The target is archaeal translation initiation factor 1A, a protein that helps the ribosome begin protein synthesis.

Target sequence: MTTNFKKKKPKNFKKNKTFDPTQPIRLRLPRTGELLGVVDQRLGFGKTRVICSDKKIRVCRVPGKLRRSVSAYEGTFCIVKPWEVQSDEKGDVIYTYTRHQAALMQTKGYLKELES

Its site is a surface of strands and loops, where nonpolar side chains such as Phe45, Ile57, Val59 and Trp83 lie among the charges of Asp40, Lys47, Arg49 and Glu89. The starting design is a 72-residue minibinder that meets this surface with two helices.

Starting sequence: MHPLERRIRALFREEERQVRALRQLMAALRARGLLTPEIEEAFEEYAWAMFRYYGRRFERLRRELRAYYANQ

Predicted starting complex, target first:
């Protein structure tokens, strides 16, 4: 007796990357030593210029998994970890906000430091 | 368009041209097996210096533009 397996489980990969109304929206906030930022200019070589919440402008490395995210919309919001060396000028982008997350951050007032 | 705005745009284009030229040189060296770790480090140091140079120029020009409009 043979099962007529085997409908391969279709995976809709985008299902896990889009809105899921059963999941709470989790806002990643900067921790100690981290800064909010807004992407000013993509520079190439895995780097981007970011205006940070401490009013300093840094050239930041962008890990490959985030490179499309820093260009997802104009003025992408992100979290920056300043380097220990030349910390006023250099950093790493460690997280990027989607447009919807940025809108929620704005509504909740978390972006005030970048608005002035 | 204000002349300072035109200068800022020209500076963006200049920076982009430099990035493209540098990327092309690195790719040519890599294809020939000549991109050693020491050479990669030199390119990295050059890129940081280049972005710092242009960033300082952008900030100066943007500051001048803001001052011009504040005095209008």
């Amino acid at each position: 007796m043979t099962t007529n397996f085997k409908k391969k489980k279709p995976k809709n990969f985008k299902k896990n990357k889009t809105f899921d109304p059963t999941q709470p929206i989790r806002l990643r906030l900067p921790r100690t030593g981290e800064l909010l930022g807004v992407v000013d200019q993509r520079l190439g070589f895995g780097k981007t210029r970011v205006i940070c919440s401490d009013k300093k402008i840094r050239v930041c490395r962008v890990p490959g998994k985030l490179r499309r995210s820093v260009s997802a919309y104009e003025g992408t919001f992100c979290i920056v970890k300043p380097w220990e060396v030349q910390s006023d000028e250099k950093g790493d982008v460690i997280y990027t906000y989607t447009r919807h997350q940025a809108a929620l951050m704005q509504t909740k007032g978390y972006l005030k430091e970048l608005e002035s | 368009m204000h002349p300072l705005e035109r200068r800022i745009r020209a500076l963006f284009r200049e920076e982009e041209r430099q990035v493209r030229a540098l990327r092309q040189l690195m790719a040519a060296l890599r294809a020939r097996g000549l991109l050693t770790p020491e050479i990669e480090e030199a390119f990295e140091e050059y890129a940081w210096a280049m972005f710092r140079y242009y960033g300082r120029r952008f900030e100066r020009l943007r500051r001048e533009l803001r001052a011009y409009y504040a005095n209008q």

All structures here are computer models, and the effects on binding are predicted from them rather than measured. Each candidate is built on, and compared with, the best design so far, called the template.

G55T replaces the binder's Gly55, in helix 2, which only grazes the target's Arg49. What is the expected change in affinity?

Result: A large predicted increase, and G55T enters the template. Thr55 hydrogen-bonds to target Arg49 and rests against target Ile57, while binder Phe58 gains contact with that arginine. Threonine probably suits this spot because it offers both a hydroxyl and a methyl group in little space.

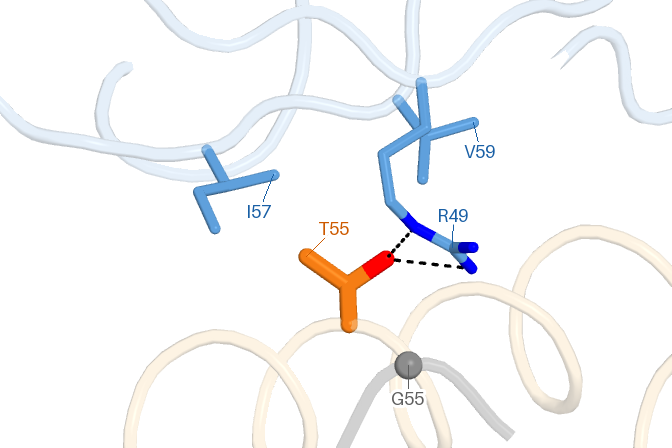
G55T, with the old residue in gray, the new side chain in orange and target Arg49, Ile57 and Val59 in blue. In every panel, a dashed line is a polar contact in that particular model; a bond that most other predictions lack is treated as absent in the text.

T55E puts glutamate in place of the binder's Thr55, which touches target Arg49 and Ile57. Does the binder become more or less sticky?

Result: Much less sticky, by prediction, so Thr55 stays. The binder adopts a different pose, in which Glu55 just brushes target Arg61. A long, charged side chain seems to fit poorly here, even with an arginine nearby.

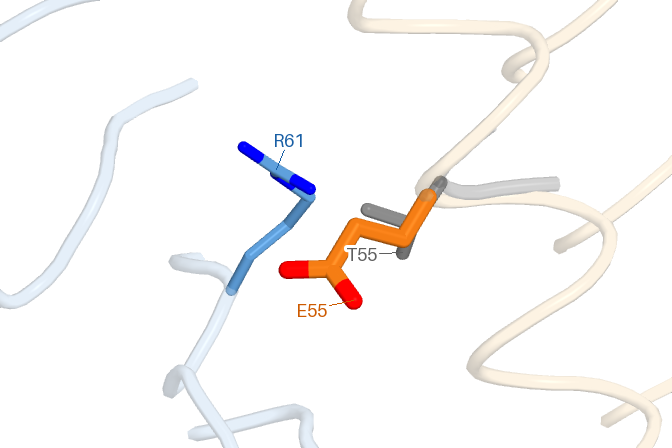
T55E near target Arg61, with the old binder superimposed on the new pose.

E15R/E59N changes the binder's Glu15, which forms a salt bridge from helix 1 to target Arg49, and its Glu59, which leans from helix 2 on target Ile57. In short, what is the expected effect?

Result: Binding is expected to diminish greatly, and the template stands. The candidate has no reliable modelled pose. Arg15 may be repelled by the target's arginine, though the two substitutions cannot be judged separately.

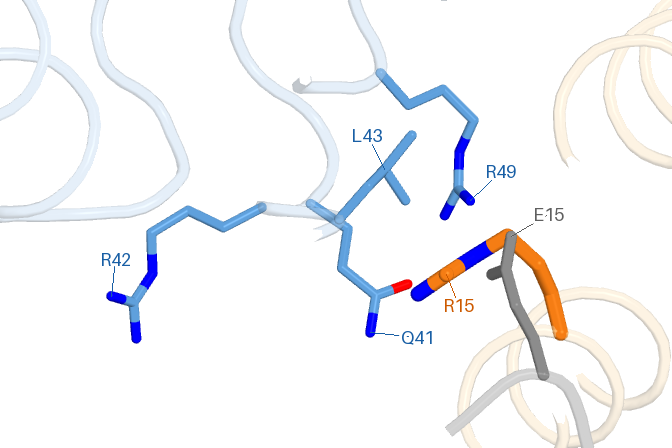
E15R with target Gln41, Arg42, Leu43 and Arg49.

The binder's Tyr54, in helix 2, makes only glancing contact with target Arg49. How would binding shift with Y54F?

Result: It is predicted to stay about the same, and Tyr54 is kept. Phe54 meets the arginine just as lightly, which suggests that the hydroxyl contributes little.

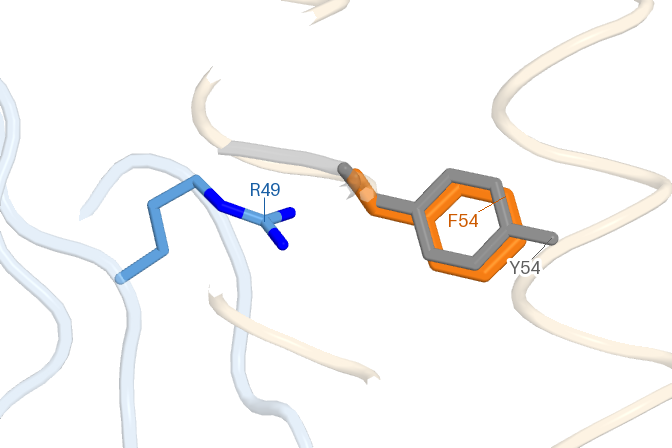
Y54F beside target Arg49.

R23F/R62I replaces two binder arginines: Arg23 in helix 1, lying against target Phe45, and Arg62 in helix 2, now lying against target Ile57. What affinity change should we expect?

Result: A predicted decrease, so neither is adopted. Phe23 touches target Gly44 and Phe45, but Ile62 finds no lasting partner. The loss at position 62 may outweigh anything the new ring offers, although this pair cannot establish that.

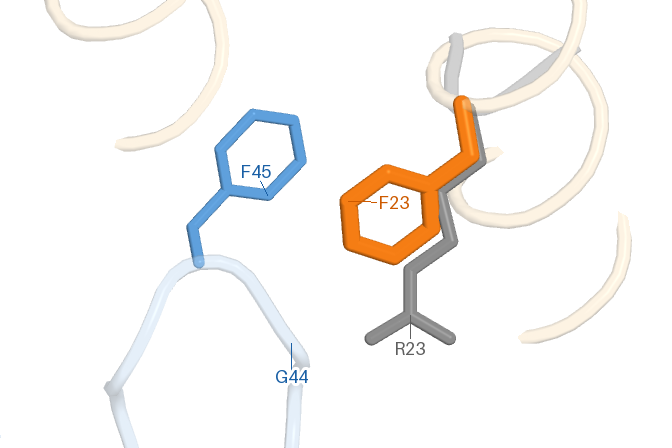
R23F with target Gly44 and Phe45.

E15T exchanges the binder's Glu15, the salt-bridge partner of target Arg49, for a short, neutral residue. What happens to the binder's stickiness?

Result: It is predicted to fall sharply, and the template is unchanged. No trustworthy pose emerges. Threonine cannot form the salt bridge, on which this particular template appears to depend.

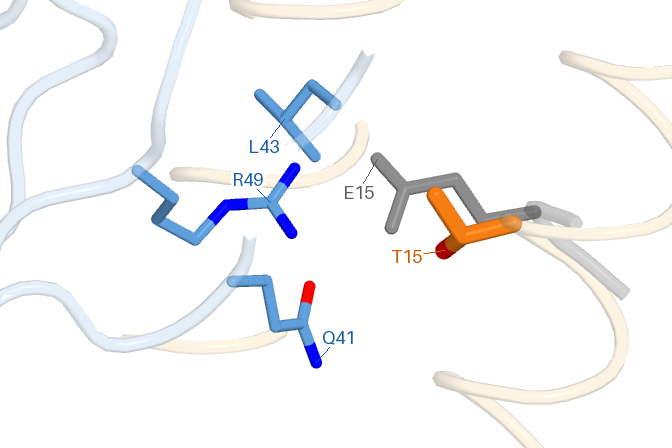
E15T superimposed on the earlier design's pose, with target Gln41, Leu43 and Arg49.

R62H places histidine where the binder's Arg62 meets target Ile57. What is its expected effect on binding?

Result: It is expected to diminish binding, so Arg62 remains. His62 only skims target Asp40 and Ile57, and a backbone hydrogen bond between binder Phe51 and target Arg49 disappears. Like isoleucine, histidine may lack the reach this position needs.

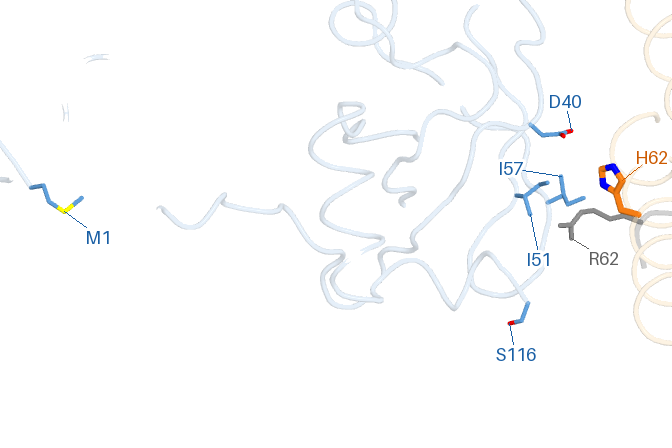
R62H with target Met1, Asp40, Ile51, Ile57 and Ser116.

F43L/F51A alters two rings in the binder's helix 2. Phe43 has no consistent target contact, while Phe51 sits among target Leu43, Phe45, Lys47 and Val59 and shares a backbone hydrogen bond with target Arg49. How would binding shift?

Result: It is predicted to weaken greatly, and both rings stay. Leu43 likewise has no consistent contact, and Ala51 reaches only target Val59. Emptying the space that Phe51 fills is the likely cause, though F43L could also affect the binder's own fold.

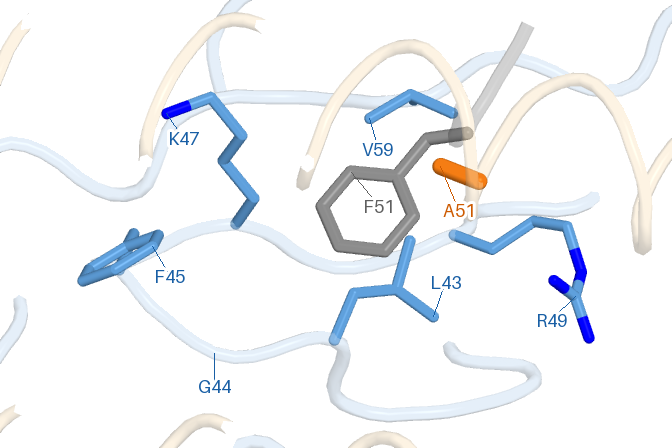
F51A with target Leu43, Gly44, Phe45, Lys47, Arg49 and Val59.

F12K swaps the binder's Phe12, which rests on target Gln41 from helix 1, for lysine. What is the expected affinity change?

Result: A predicted increase, and F12K joins G55T in the template. Lys12 keeps the Gln41 contact and adds a salt bridge to target Asp40. Binder Glu16 now hydrogen-bonds to target Gln41, and binder Phe58 reaches target Asp40 and Ile57, although binder Phe51 loses its backbone hydrogen bond. The new charge pair plausibly drives the gain, with lysine's carbon chain preserving the packing.

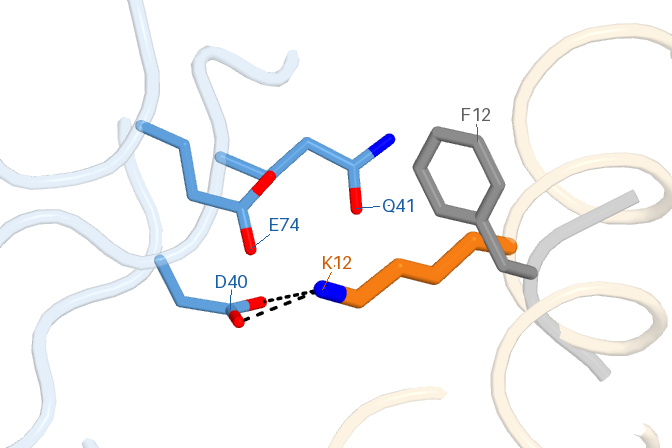
F12K with target Asp40, Gln41 and Glu74.

K12Y puts tyrosine in place of the binder's Lys12, which pairs with target Asp40 and touches target Gln41. Is this candidate more sticky, less sticky or much the same?

Result: Less sticky, as modelled, so Lys12 stays. Tyr12 hydrogen-bonds to Asp40 and still touches Gln41, but the contacts just gained by binder Glu16 and Phe58 vanish. A positive charge seems to serve better here than either aromatic ring.

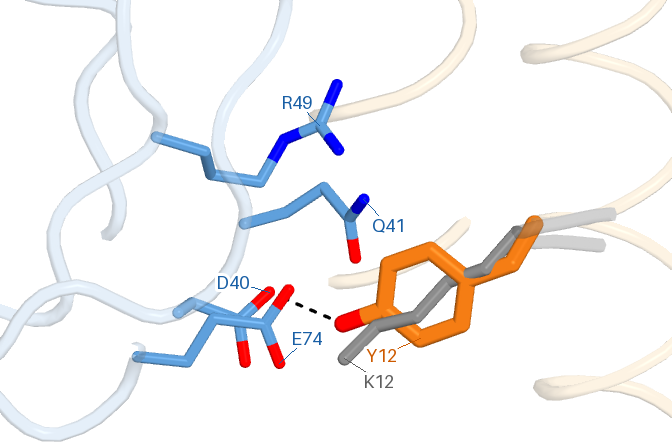
K12Y with target Asp40, Gln41, Arg49 and Glu74.

E59L makes the binder's Glu59, which lies against target Ile57, nonpolar. Briefly, what should this do to binding?

Result: It is expected to have little effect, and Glu59 is retained. Leu59 touches the same isoleucine, so glutamate's carbon atoms may already supply what this contact needs.

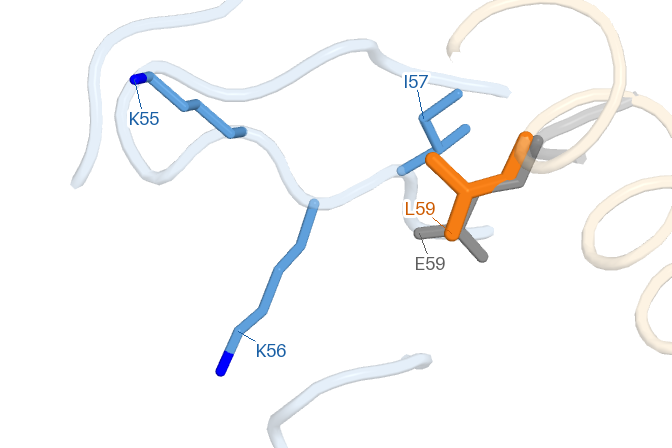
E59L with target Lys55, Lys56 and Ile57.

E15D/L22Y changes two residues in the binder's helix 1: Glu15, paired with target Arg49, and Leu22, set against target Phe45. How would binding respond?

Result: It is predicted to weaken severely, and the pair is dropped. The binder cannot be placed on the target with confidence. Aspartate keeps the charge but may fall short of the arginine, or tyrosine may crowd Phe45, or both.

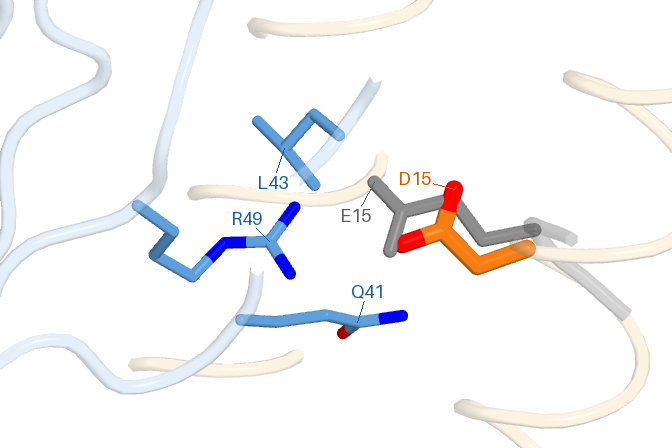
E15D superimposed on the earlier design's pose, with target Gln41, Leu43 and Arg49.

E15W/R66H replaces the binder's Glu15, bridged to target Arg49, and its Arg66 in helix 2. That arginine touches target Ser116, hydrogen-bonds to its backbone and sits near the like charge of target Lys55. What change in affinity is expected?

Result: A large predicted decrease, leaving the template as it is. With no dependable pose, there are no new contacts to interpret. Losing the salt bridge could suffice, as E15T alone suggests, but the share due to R66H is unknown.

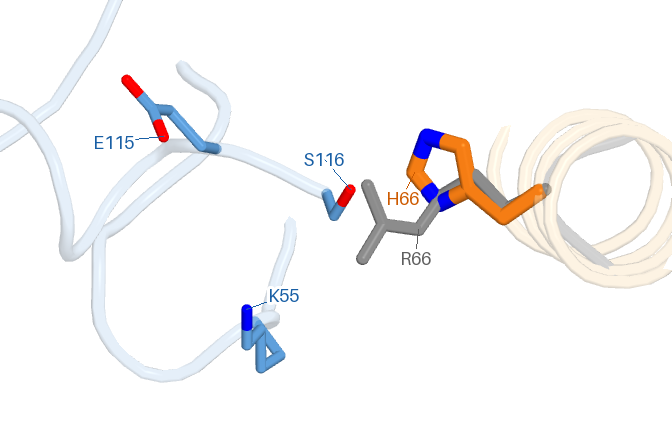
R66H superimposed on the earlier design's pose, with target Lys55, Glu115 and Ser116.

T55W/E59L changes the binder's Thr55, which hydrogen-bonds to target Arg49, and its Glu59. Both touch target Ile57. How does the binder's stickiness compare?

Result: It is computed to be far lower, so neither substitution is kept. Trp55 hydrogen-bonds to the backbone of target Ile57 and contacts target Ile57, Val59 and Glu89, but the bond to Arg49 is gone. Binder Leu59 and Arg62 both touch Ile57. Meanwhile, binder Arg56 loses its salt bridge to target Glu89, and binder Phe58 leaves target Asp40 and Ile57. Since E59L alone changes little, the bulky tryptophan is probably responsible, gaining contacts at its neighbors' expense.

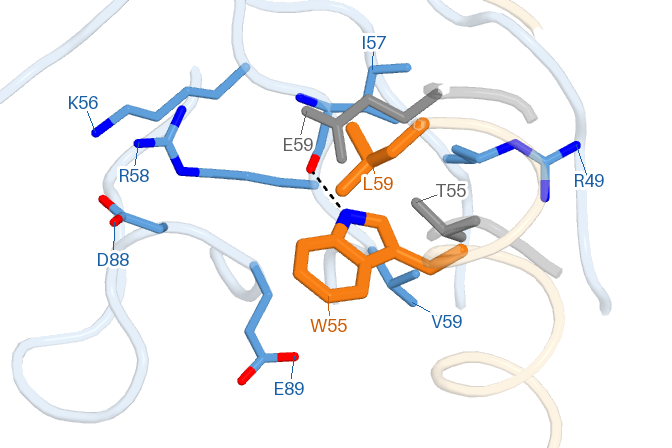
T55W/E59L with target Arg49, Lys56, Ile57, Arg58, Val59, Asp88 and Glu89.

F58N puts a small amide in place of the binder's Phe58, in helix 2, which covers target Asp40, Arg49, Ile51 and Ile57. What effect on binding do you expect?

Result: Next to none is predicted, and Phe58 stays. Asn58 hydrogen-bonds to target Asp40, binder Lys12 bonds to that aspartate's backbone, and binder Arg62 forms a salt bridge with it. Binder Arg66 is also no longer close to target Lys55. These polar changes may offset the lost packing.

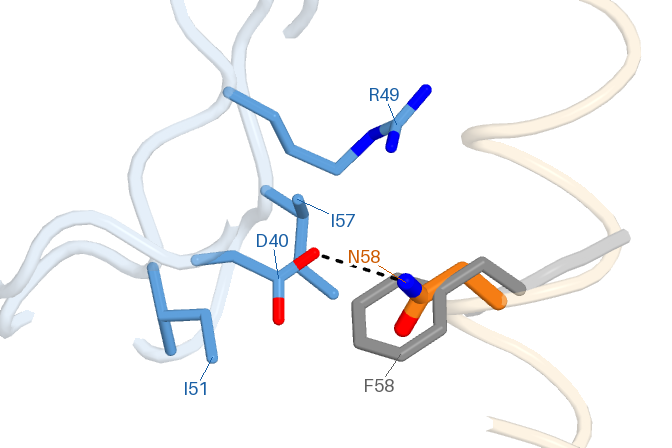
F58N with target Asp40, Arg49, Ile51 and Ile57.

The binder's Trp48, in helix 2, nestles among target Lys47, Val59, Arg61, Trp83 and Lys90. How would binding shift if the binder took on W48M?

Result: It is predicted to weaken, so Trp48 remains. Met48 reaches only Lys47. Binder Glu44 trades its salt bridge with that lysine for contact with target Phe45, and binder Thr55 and Phe58 lose some packing, though binder Phe51 regains its backbone hydrogen bond. Methionine is probably too slender to span this patch.

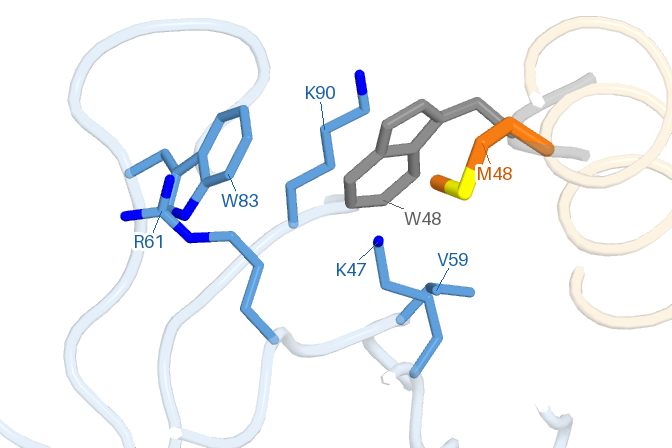
W48M with target Lys47, Val59, Arg61, Trp83 and Lys90.

E15T/R52L replaces two salt-bridging binder residues: Glu15, paired with target Arg49, and Arg52 in helix 2, paired with target Glu89. What is the expected affinity change?

Result: A predicted increase, and both substitutions enter the template. Leu52 settles against target Val59, Glu89 and Lys90, while Thr15 hardly reaches target Gln41 and Leu43. Binder Thr55 gains contact with Val59. Target Gln41 loses its hydrogen bond with binder Glu16 but gains a backbone one with binder Lys12, and binder Arg66 is no longer near target Lys55. Since E15T alone fares badly in an earlier template, leucine's packing, the Lys12 salt bridge acquired since, or both may make Glu15 dispensable. R52L is never tested alone.

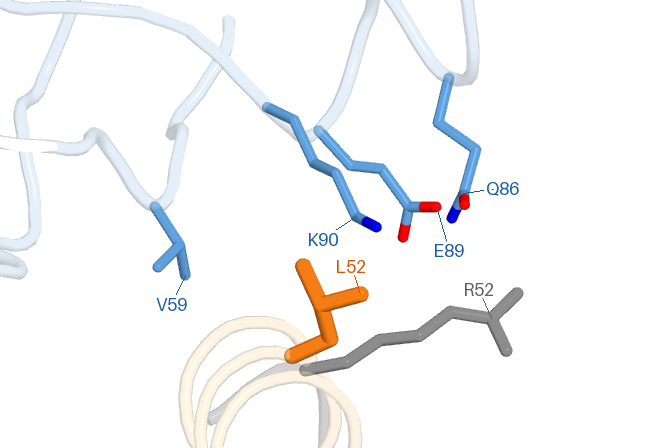
R52L with target Val59, Gln86, Glu89 and Lys90.

The best design overall is F12K/E15T/R52L/G55T. It is predicted to bind far better than the starting design, and its interface is modelled with confidence.

Final sequence: MHPLERRIRALKRETERQVRALRQLMAALRARGLLTPEIEEAFEEYAWAMFLYYTRRFERLRRELRAYYANQ

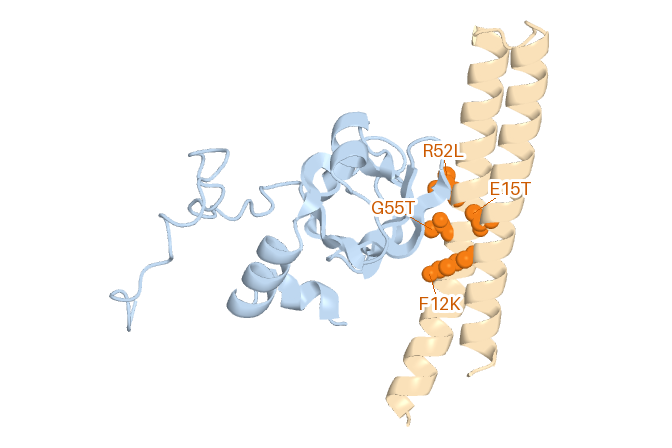
The final complex, with the target in pale blue, the binder in pale orange and the side chains that differ from the start as orange spheres.

The predictions favor a binder with large aromatic side chains at positions 48 and 51, against the target's Lys47 and Val59, although the evidence for Phe51 comes from a paired substitution. In the best model, binder Val19, Leu22, Arg23 and Met26 gather around target Phe45, while binder Glu44 and Arg56 pair with target Lys47 and Glu89, respectively. The predictions also favor a compact threonine at binder position 55 for target Arg49 and Ile57, a positive lysine at 12 for target Asp40, and a long arginine at 62. Leucine at 52 does well alongside threonine at 15, and positions 54, 58 and 59 tolerate the single substitutions tried.

They disfavor an acidic or bulky residue at binder position 55, an aromatic ring at 12, smaller side chains at 48, 51 or 62, and giving up the Glu15 salt bridge without added support elsewhere in the interface.